# Nanobody substitutions against Armadillo like helical domain containing 2

The target is Armadillo like helical domain containing 2, from Anolis.

Target sequence: VEMRIRWPFQLLHWNSQQSMMIMGNVFTILRSWYYTHIKETEEPPLKLIDPIFHHHKIKTYGNYLRNTEQPMEERARAALYIGLLAYTGGVRAAGLASEYIKDMTDILLMPETNGKESIDVLKGLCSVCYINYTNQDVAKDHHLAEVLIAYLDEDENSPDADPDIILVKFWVCYLMTVLCCNNVPFIKLLHEMGGQMLENKLETLCYLEWLGWPRNYAELMVSLLGYKKTNIQLDLGGKD

Starting nanobody, numbered sequentially along the chain: EVQLVESGGGLVQAGGSLRLSCVASGIRISLAVLAWYRQPPGNERDWVATILASNIDFADSVKGRFTVSRDNAKNTLYLQMNSLEPEDTATYYCWDALGEIWGQGTLVTVSS

A model of the two together, with the target as the first chain:
Amino acid sequence: VEMRIRWPFQLLHWNSQQSMMIMGNVFTILRSWYYTHIKETEEPPLKLIDPIFHHHKIKTYGNYLRNTEQPMEERARAALYIGLLAYTGGVRAAGLASEYIKDMTDILLMPETNGKESIDVLKGLCSVCYINYTNQDVAKDHHLAEVLIAYLDEDENSPDADPDIILVKFWVCYLMTVLCCNNVPFIKLLHEMGGQMLENKLETLCYLEWLGWPRNYAELMVSLLGYKKTNIQLDLGGKD
Amino acid sequence: EVQLVESGGGLVQAGGSLRLSCVASGIRISLAVLAWYRQPPGNERDWVATILASNIDFADSVKGRFTVSRDNAKNTLYLQMNSLEPEDTATYYCWDALGEIWGQGTLVTVSS
Repeated sequence: VEMRIRWPFQLLHWNSQQSMMIMGNVFTILRSWYYTHIKETEEPPLKLIDPIFHHHKIKTYGNYLRNTEQPMEERARAALYIGLLAYTGGVRAAGLASEYIKDMTDILLMPETNGKESIDVLKGLCSVCYINYTNQDVAKDHHLAEVLIAYLDEDENSPDADPDIILVKFWVCYLMTVLCCNNVPFIKLLHEMGGQMLENKLETLCYLEWLGWPRNYAELMVSLLGYKKTNIQLDLGGKD
Repeated sequence: EVQLVESGGGLVQAGGSLRLSCVASGIRISLAVLAWYRQPPGNERDWVATILASNIDFADSVKGRFTVSRDNAKNTLYLQMNSLEPEDTATYYCWDALGEIWGQGTLVTVSS
């Protein structure tokens, strides 16, 4: 007898409401970050000629992100802020943020990037790519799928493992969910590149407690990729 | 800046073994997509192996004879070559797929 909740993943697509039900609580947290750290402290009157909401702010944080003389903590935080500005600024702001997806992905590869910094960048990437198929394609073109697979394969039992490695992997699973939402090409890419290793790693994460998370996003990814954890179902829940 | 430096090449008799090293800087080797290529004298570069995380793929011509491993503490990728044949004579290169960066290569000569 299976102890896991079943998801009806035979549907060809998720509508906006289903996406919000699955991912919405995490974005509520990210939106609260925007209001706490960005909107109230950095919202001067907009210039009359600013053609895209958040345009100047996104470019300013883009410069911080690219500044190799800044500590990695500040660069990673800039990635988070770019993502939140893109998420709250609408489709055109998300389009401006697209330019920085490569820079964010590159930071994940750098030797000096620690787990807390990786999480800030992962949150930024989630926010830039959320329900934005163009940005998801840009992320694919810059090899984000490969980087995320490698992040999941990192050995959490190594004596040198980052103390935040499990939380990093949880954010990786969530970002994979965002990238795969109604994106069959991305689902196929992850399945093909990850193979048995990805299946094994996701299965291991399925059995961990996801304290503070609204769902086990590793279970969701196992289902989306069609792996052999039979009878895994995601609770779409009723309204309210 | 990403840099790759190969070493460990040399002259070896057929049937022998050799281990090549590729030391990376500017990227974490455990997160990179890396490959080994080889260029026989007067020929084009041929793919040998690719590593992504724990996934390793080999060309049919070397499968079973070559293995790939990493040492994350030294940020180093290894190519262990066993049962070497004269056809394995080539300059061996390490390649970073994401940055499209090549190393300078290390020469392996297998004598009969």

All structures and binding effects here are computed rather than measured, and may be mistaken.

## Round 1: N55Q

The binder's Asn55, in CDR2, hydrogen-bonds to the backbone of target Met193 and rests against Met197. What does glutamine do here?

Prediction: The substitution is predicted to be neutral, and the starting design remains the current lead. Gln55 keeps both interactions, suggesting room for a longer amide.

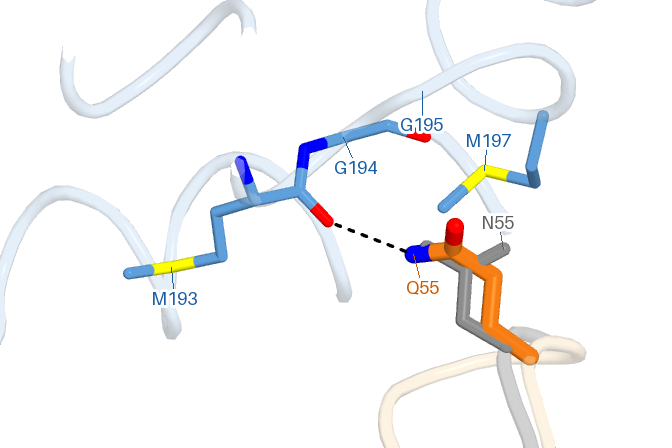
N55Q near target Met193, Gly194 and Met197, with the old side chain gray, the new one orange and target residues blue. Each close-up shows one of several predicted models, with close polar atoms joined by dashes; the text counts only contacts that most of the models share.

## Round 2: S30N+L52M

Binder Ser30, in CDR1, hydrogen-bonds to target Glu154, while Leu52, in CDR2, lies against target Glu146. How do asparagine and methionine compare?

Prediction: Predicted binding is weaker. Asn30 keeps the hydrogen bond, and Met52 adds target Ile149 and Met193 to its contacts, so the contacts do not explain the decline.

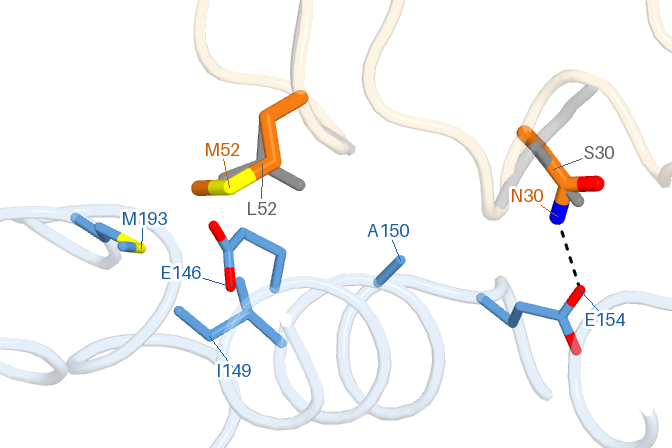
S30N+L52M with target Glu146, Ile149, Ala150, Glu154 and Met193.

## Round 3: A53Y

Binder Ala53, in CDR2, sits against target Asp153. What happens with tyrosine?

Prediction: The substitution is predicted to be strongly deleterious. The variant cannot be placed reliably on the target, perhaps because the ring needs more space than this site offers.

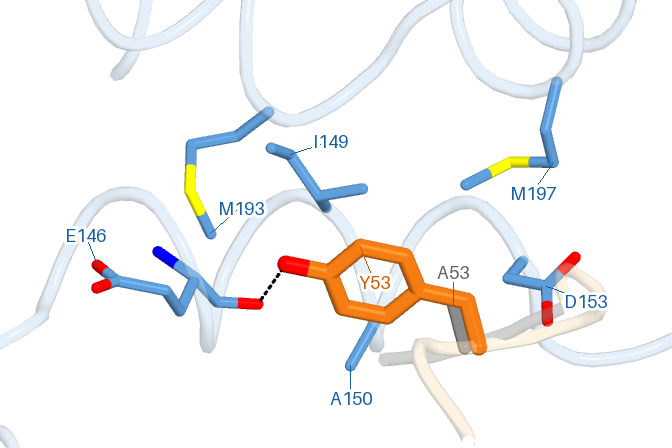
A53Y among target Glu146, Ile149, Ala150, Asp153 and Met193.

## Round 4: N55L+L98F

Binder Asn55 meets target Met193 and Met197, and Leu98, in CDR3, touches target Leu109 and His143. What follows from leucine at 55 and phenylalanine at 98?

Prediction: Predicted binding is essentially unchanged. Leu55 retains Met197 but cannot form the hydrogen bond, while Phe98 extends its contacts to target Glu146 and Val147. A loss and a gain may cancel, or both may be minor.

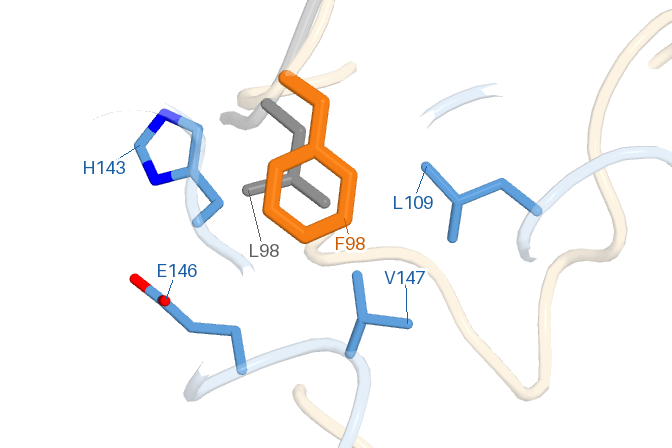
L98F beside target Leu109, His143, Glu146 and Val147.

## Round 5: A97L

Binder Ala97, in CDR3, has no consistent contact with the target. What is the effect of leucine?

Prediction: The variant is comparable by the score. Leu97 reaches target His143, but that contact seems to add little in this design.

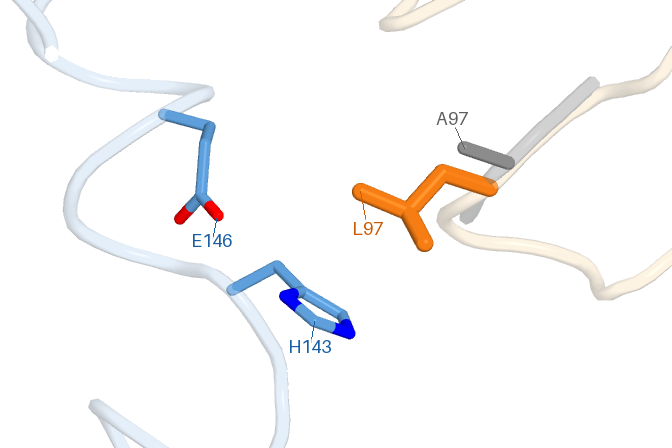
A97L near target His143 and Glu146.

## Round 6: L31A+A53S

Binder Leu31, in CDR1, nestles among target Leu109, Ala150, Tyr151 and Glu154, and Ala53 adjoins target Asp153. How does the design fare with alanine at 31 and serine at 53?

Prediction: Predicted binding is much weaker, and no dependable binding arrangement emerges. Removing leucine's bulk from a largely nonpolar patch is a plausible cause, though Ser53 could contribute.

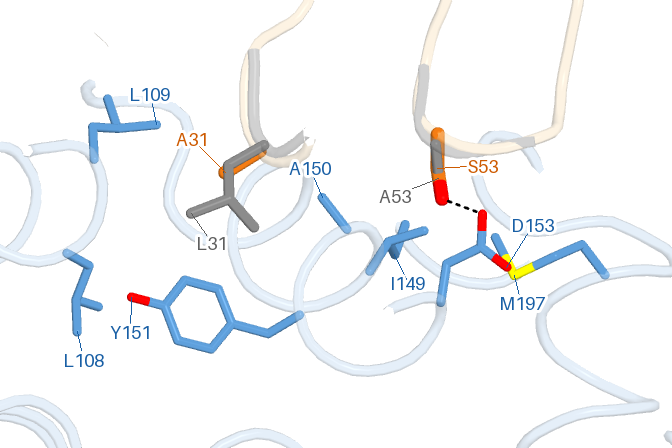
L31A+A53S with target Leu109, Ala150, Tyr151 and Asp153.

## Round 7: R28Q+L52I

Binder Arg28, in CDR1, forms a salt bridge with target Glu154, lies along Met110 and Pro111, and makes a backbone-to-backbone hydrogen bond with Leu109. Binder Leu52 touches target Glu146. What do glutamine and isoleucine bring?

Prediction: The pair is far inferior by the score, and its position on the target is uncertain. Uncharged glutamine cannot form the salt bridge, and isoleucine branches closer to the backbone than leucine. Either could be responsible.

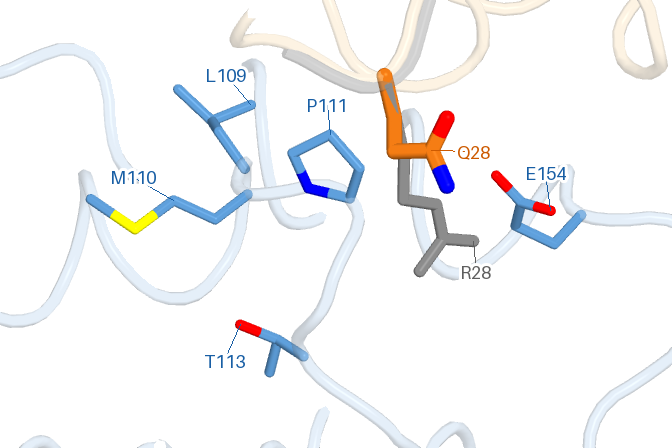
R28Q overlaid on the current lead's pose, with target Leu109, Met110, Pro111 and Glu154.

## Round 8: N55V

Binder Asn55 has its hydrogen bond to target Met193 and its contact with Met197. How does valine compare?

Prediction: Predicted binding is reduced. Val55 keeps only the Met197 contact. Leucine also gave up the hydrogen bond, without a net penalty alongside L98F, so valine's short, branched shape may matter too.

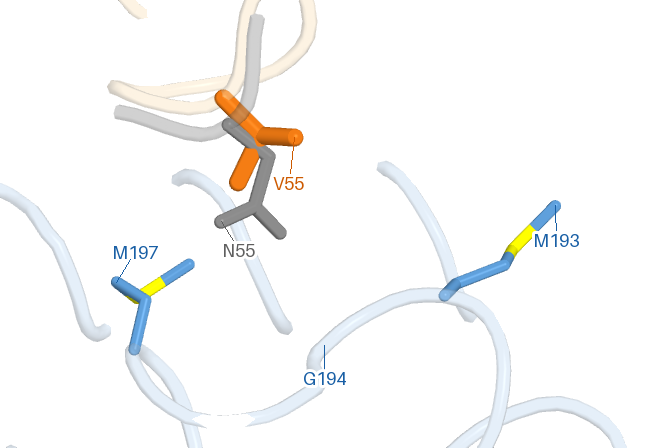
N55V beside target Met193, Gly194 and Met197.

## Round 9: S30A+N55V

Binder Ser30 hydrogen-bonds to target Glu154, and Asn55 to the backbone of target Met193. What happens when they become alanine and valine?

Prediction: The combination is predicted to be severely deleterious, leaving no well-defined complex. The decline exceeds that of N55V alone, suggesting that the Ser30 hydroxyl helps secure the binder, at least when Asn55 is absent.

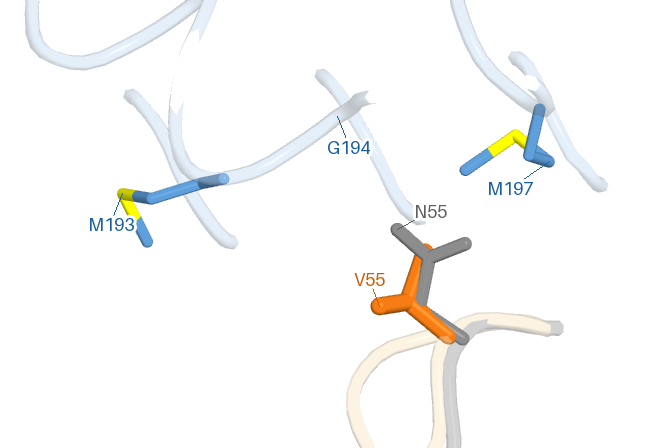
The N55V site with target Met193, Gly194 and Met197.

## Round 10: L98H

Binder Leu98 rests on target Leu109 and His143. What does histidine do in its place?

Prediction: Predicted binding is much stronger, and this variant becomes the current lead. His98 touches target Thr105, Leu109 and His142, and hydrogen-bonds to Asp106 and the His142 backbone. Binder Leu52 also gains target Ile149. Histidine's ring nitrogens probably engage polar groups that leucine and phenylalanine cannot.

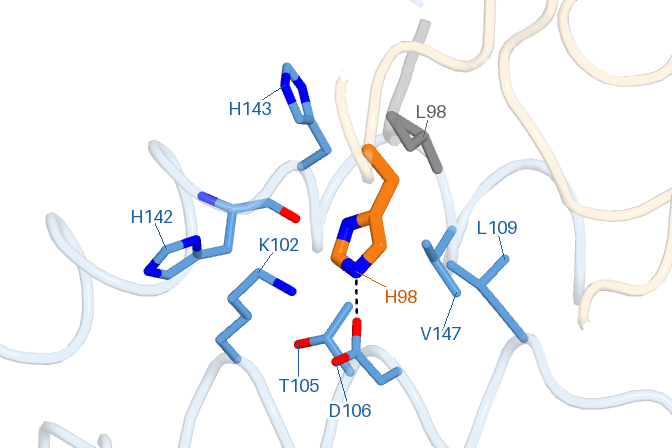
L98H among target Thr105, Asp106, Leu109, His142 and His143.

## Round 11: I27L+S30I

In CDR1, binder Ile27 grazes target Leu109 and Pro111, while Ser30 bonds to target Glu154. How do leucine at 27 and isoleucine at 30 perform?

Prediction: This pair is inferior by the score. Leu27 makes the same faint contacts, and Ile30 only brushes target Ala150 and Glu154. The lost hydrogen bond is the likelier cause, although neither substitution is tested alone.

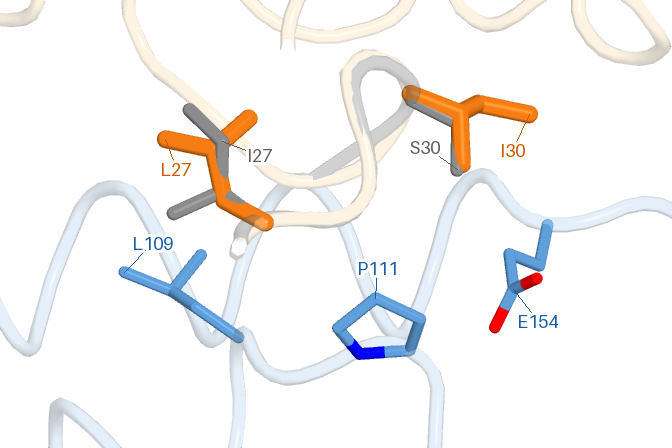
I27L+S30I with target Leu109, Pro111 and Glu154.

## Round 12: V33T

Binder Val33, in CDR1, presses against target Glu146. What changes with threonine?

Prediction: The substitution is predicted to be beneficial and joins L98H in the current lead. Thr33 meets Glu146 only lightly. A hydroxyl may suit the nearby carboxylate better than a methyl does, though no new hydrogen bond appears.

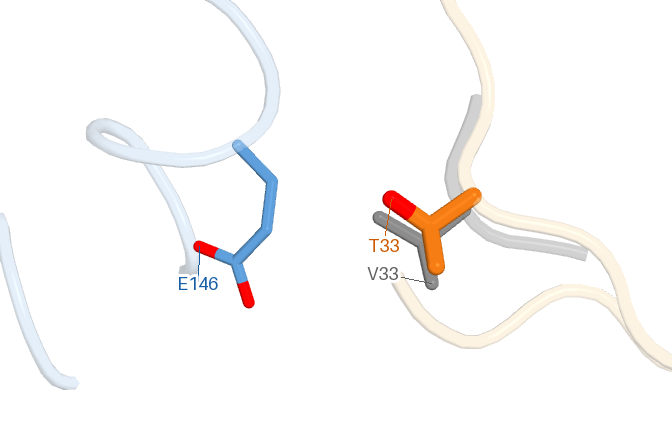
V33T next to target Glu146.

## Round 13: L31P+S54T

Binder Leu31 contacts target Leu109, Ala150, Tyr151 and Glu154. Binder Ser54, in CDR2, hydrogen-bonds to target Asp153 through both backbone and side chain. What follows from proline and threonine?

Prediction: Predicted binding is sharply reduced. Pro31 retains only Leu109 and Tyr151, and Thr54 keeps just the backbone bond. Binder Arg28 gains a hydrogen bond to target Tyr151, apparently too little to offset these losses. Proline may also distort CDR1.

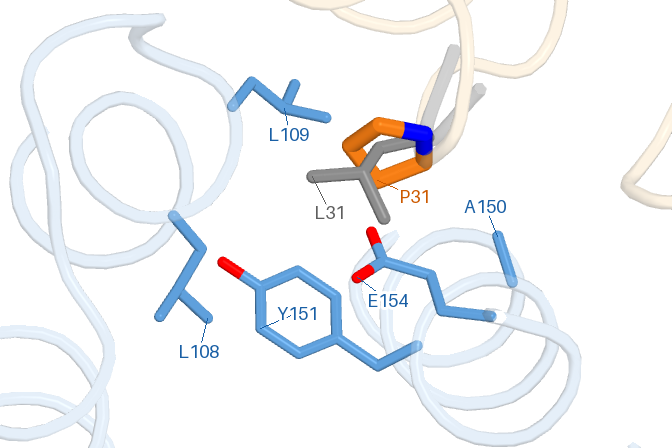
L31P among target Leu108, Leu109, Ala150, Tyr151 and Glu154.

## Round 14: N55Q

In the current lead, binder Asn55 hydrogen-bonds to the backbones of target Met193 and Gly194 and touches Met197. What does glutamine do in this setting?

Prediction: Predicted binding is about the same, so Asn55 stays. Gln55 keeps the Met193 and Met197 interactions, and the missing Gly194 bond appears dispensable.

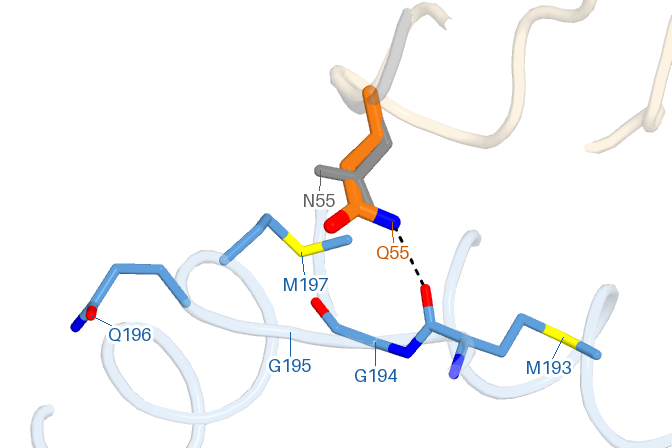
N55Q alongside target Met193, Gly194, Gln196 and Met197.

## Round 15: I29V+A97L

Binder Ile29, in CDR1, has no lasting target contact, and Ala97 now skims target His143. How do valine at 29 and leucine at 97 fare?

Prediction: The variant is superior by the score, and both substitutions enter the current lead. Leu97 settles against target His143 and Glu146, Val29 still makes no steady contact, and binder Leu31 loses target Leu109. Since A97L was neutral in an earlier design, the gain could reflect Val29 adjusting CDR1, leucine fitting its new surroundings, or both.

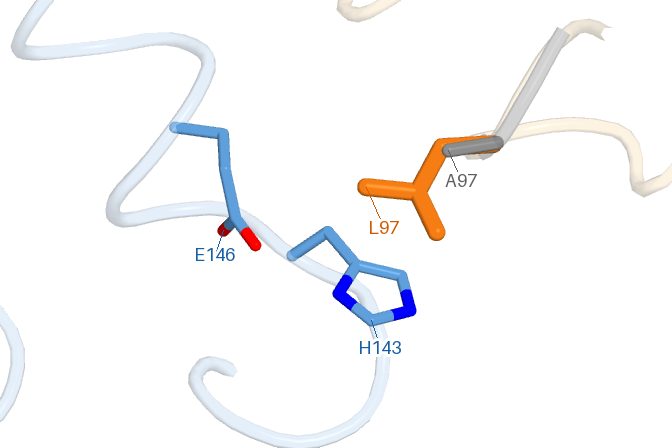
A97L beside target His143 and Glu146.

## Round 16: T33I

Binder Thr33 lightly touches target Glu146. What is the effect of isoleucine?

Prediction: Predicted binding is weaker. Ile33 sits more firmly against Glu146, but binder Leu97 loses that contact. Binder His98 regains its hydrogen bond to the target's His142 backbone, which had lapsed in the current lead. Together with V33T, this suggests that nonpolar bulk at 33 suits the acidic neighbor poorly.

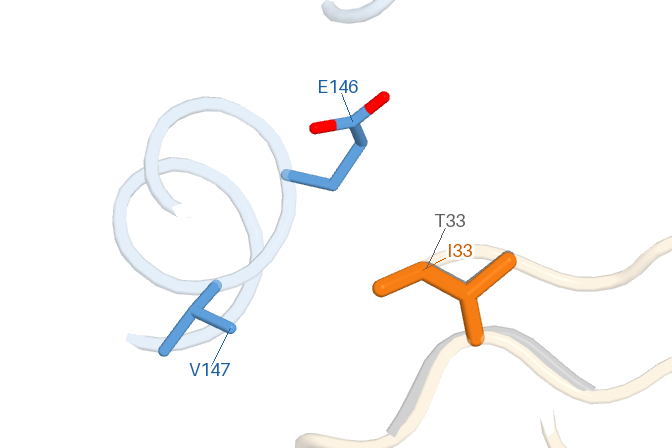
T33I near target Glu146 and Val147.

## Round 17: G26D

Binder Gly26, in CDR1, has glancing contacts with target Leu109, Met110 and Pro111. What does aspartate do here?

Prediction: The substitution is predicted to be neutral and is not kept. Asp26 grazes Met110 and Pro111, while binder Ile27 moves into firmer contact with target Leu109. The new charge finds no evident partner at this edge.

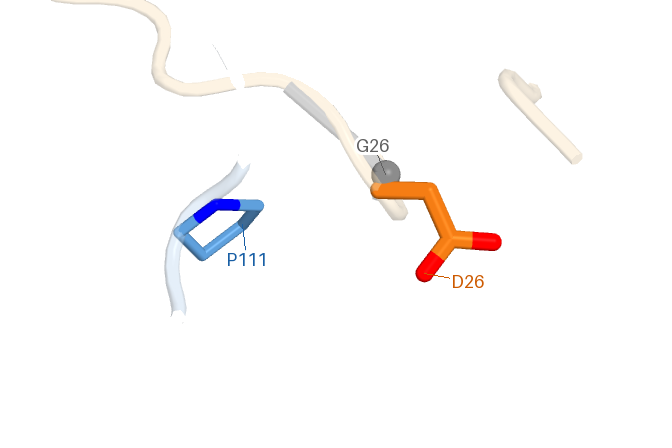
G26D next to target Pro111.

## The resulting design

The best design carries I29V+V33T+A97L+L98H. Its predicted binding is much stronger than that of the starting nanobody, and its interface is modelled with confidence.

Final sequence: EVQLVESGGGLVQAGGSLRLSCVASGIRVSLATLAWYRQPPGNERDWVATILASNIDFADSVKGRFTVSRDNAKNTLYLQMNSLEPEDTATYYCWDLHGEIWGQGTLVTVSS

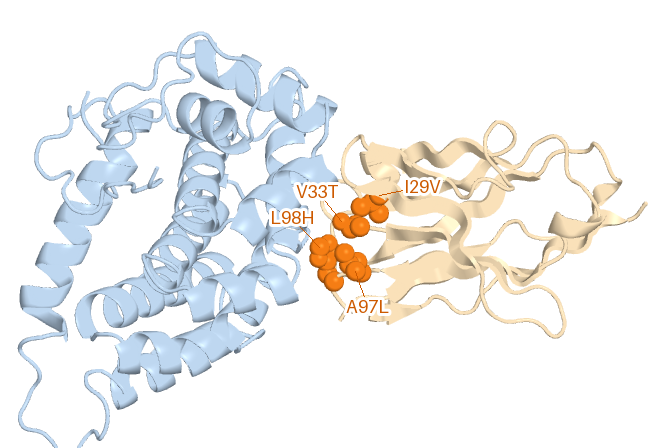
The final complex, with the target pale blue, the binder pale orange and the substituted side chains as orange spheres.

## What does this target want from a binder?

In CDR1, the predictions favor positively charged Arg28 and the small hydroxyl of Ser30 facing target Glu154, with nonpolar Leu31 against target Ala150 and Tyr151. In CDR2, they favor Leu52 against target Glu146, Ile149 and Met193, a small residue at 53, and Ser54 bonding to target Asp153. Support for positions 28, 30, 31, 52 and 54 comes from paired substitutions, so their individual importance is uncertain. Binder position 55 accepts either amide beside the target's Met193 backbone.

Histidine at binder position 98 brings the largest predicted gain, although its hydrogen bonds vary between models and only its contact with target Leu109 persists in the final one. Small, polar Thr33 is favored near target Glu146, and Leu97 is favored together with Val29.

The predictions argue against tyrosine at 53, valine at 55 and larger nonpolar residues at 33, and more tentatively against shrinking Leu31 or removing the binder's polar partners for target Glu154. Extra contacts alone do not reliably improve predicted binding.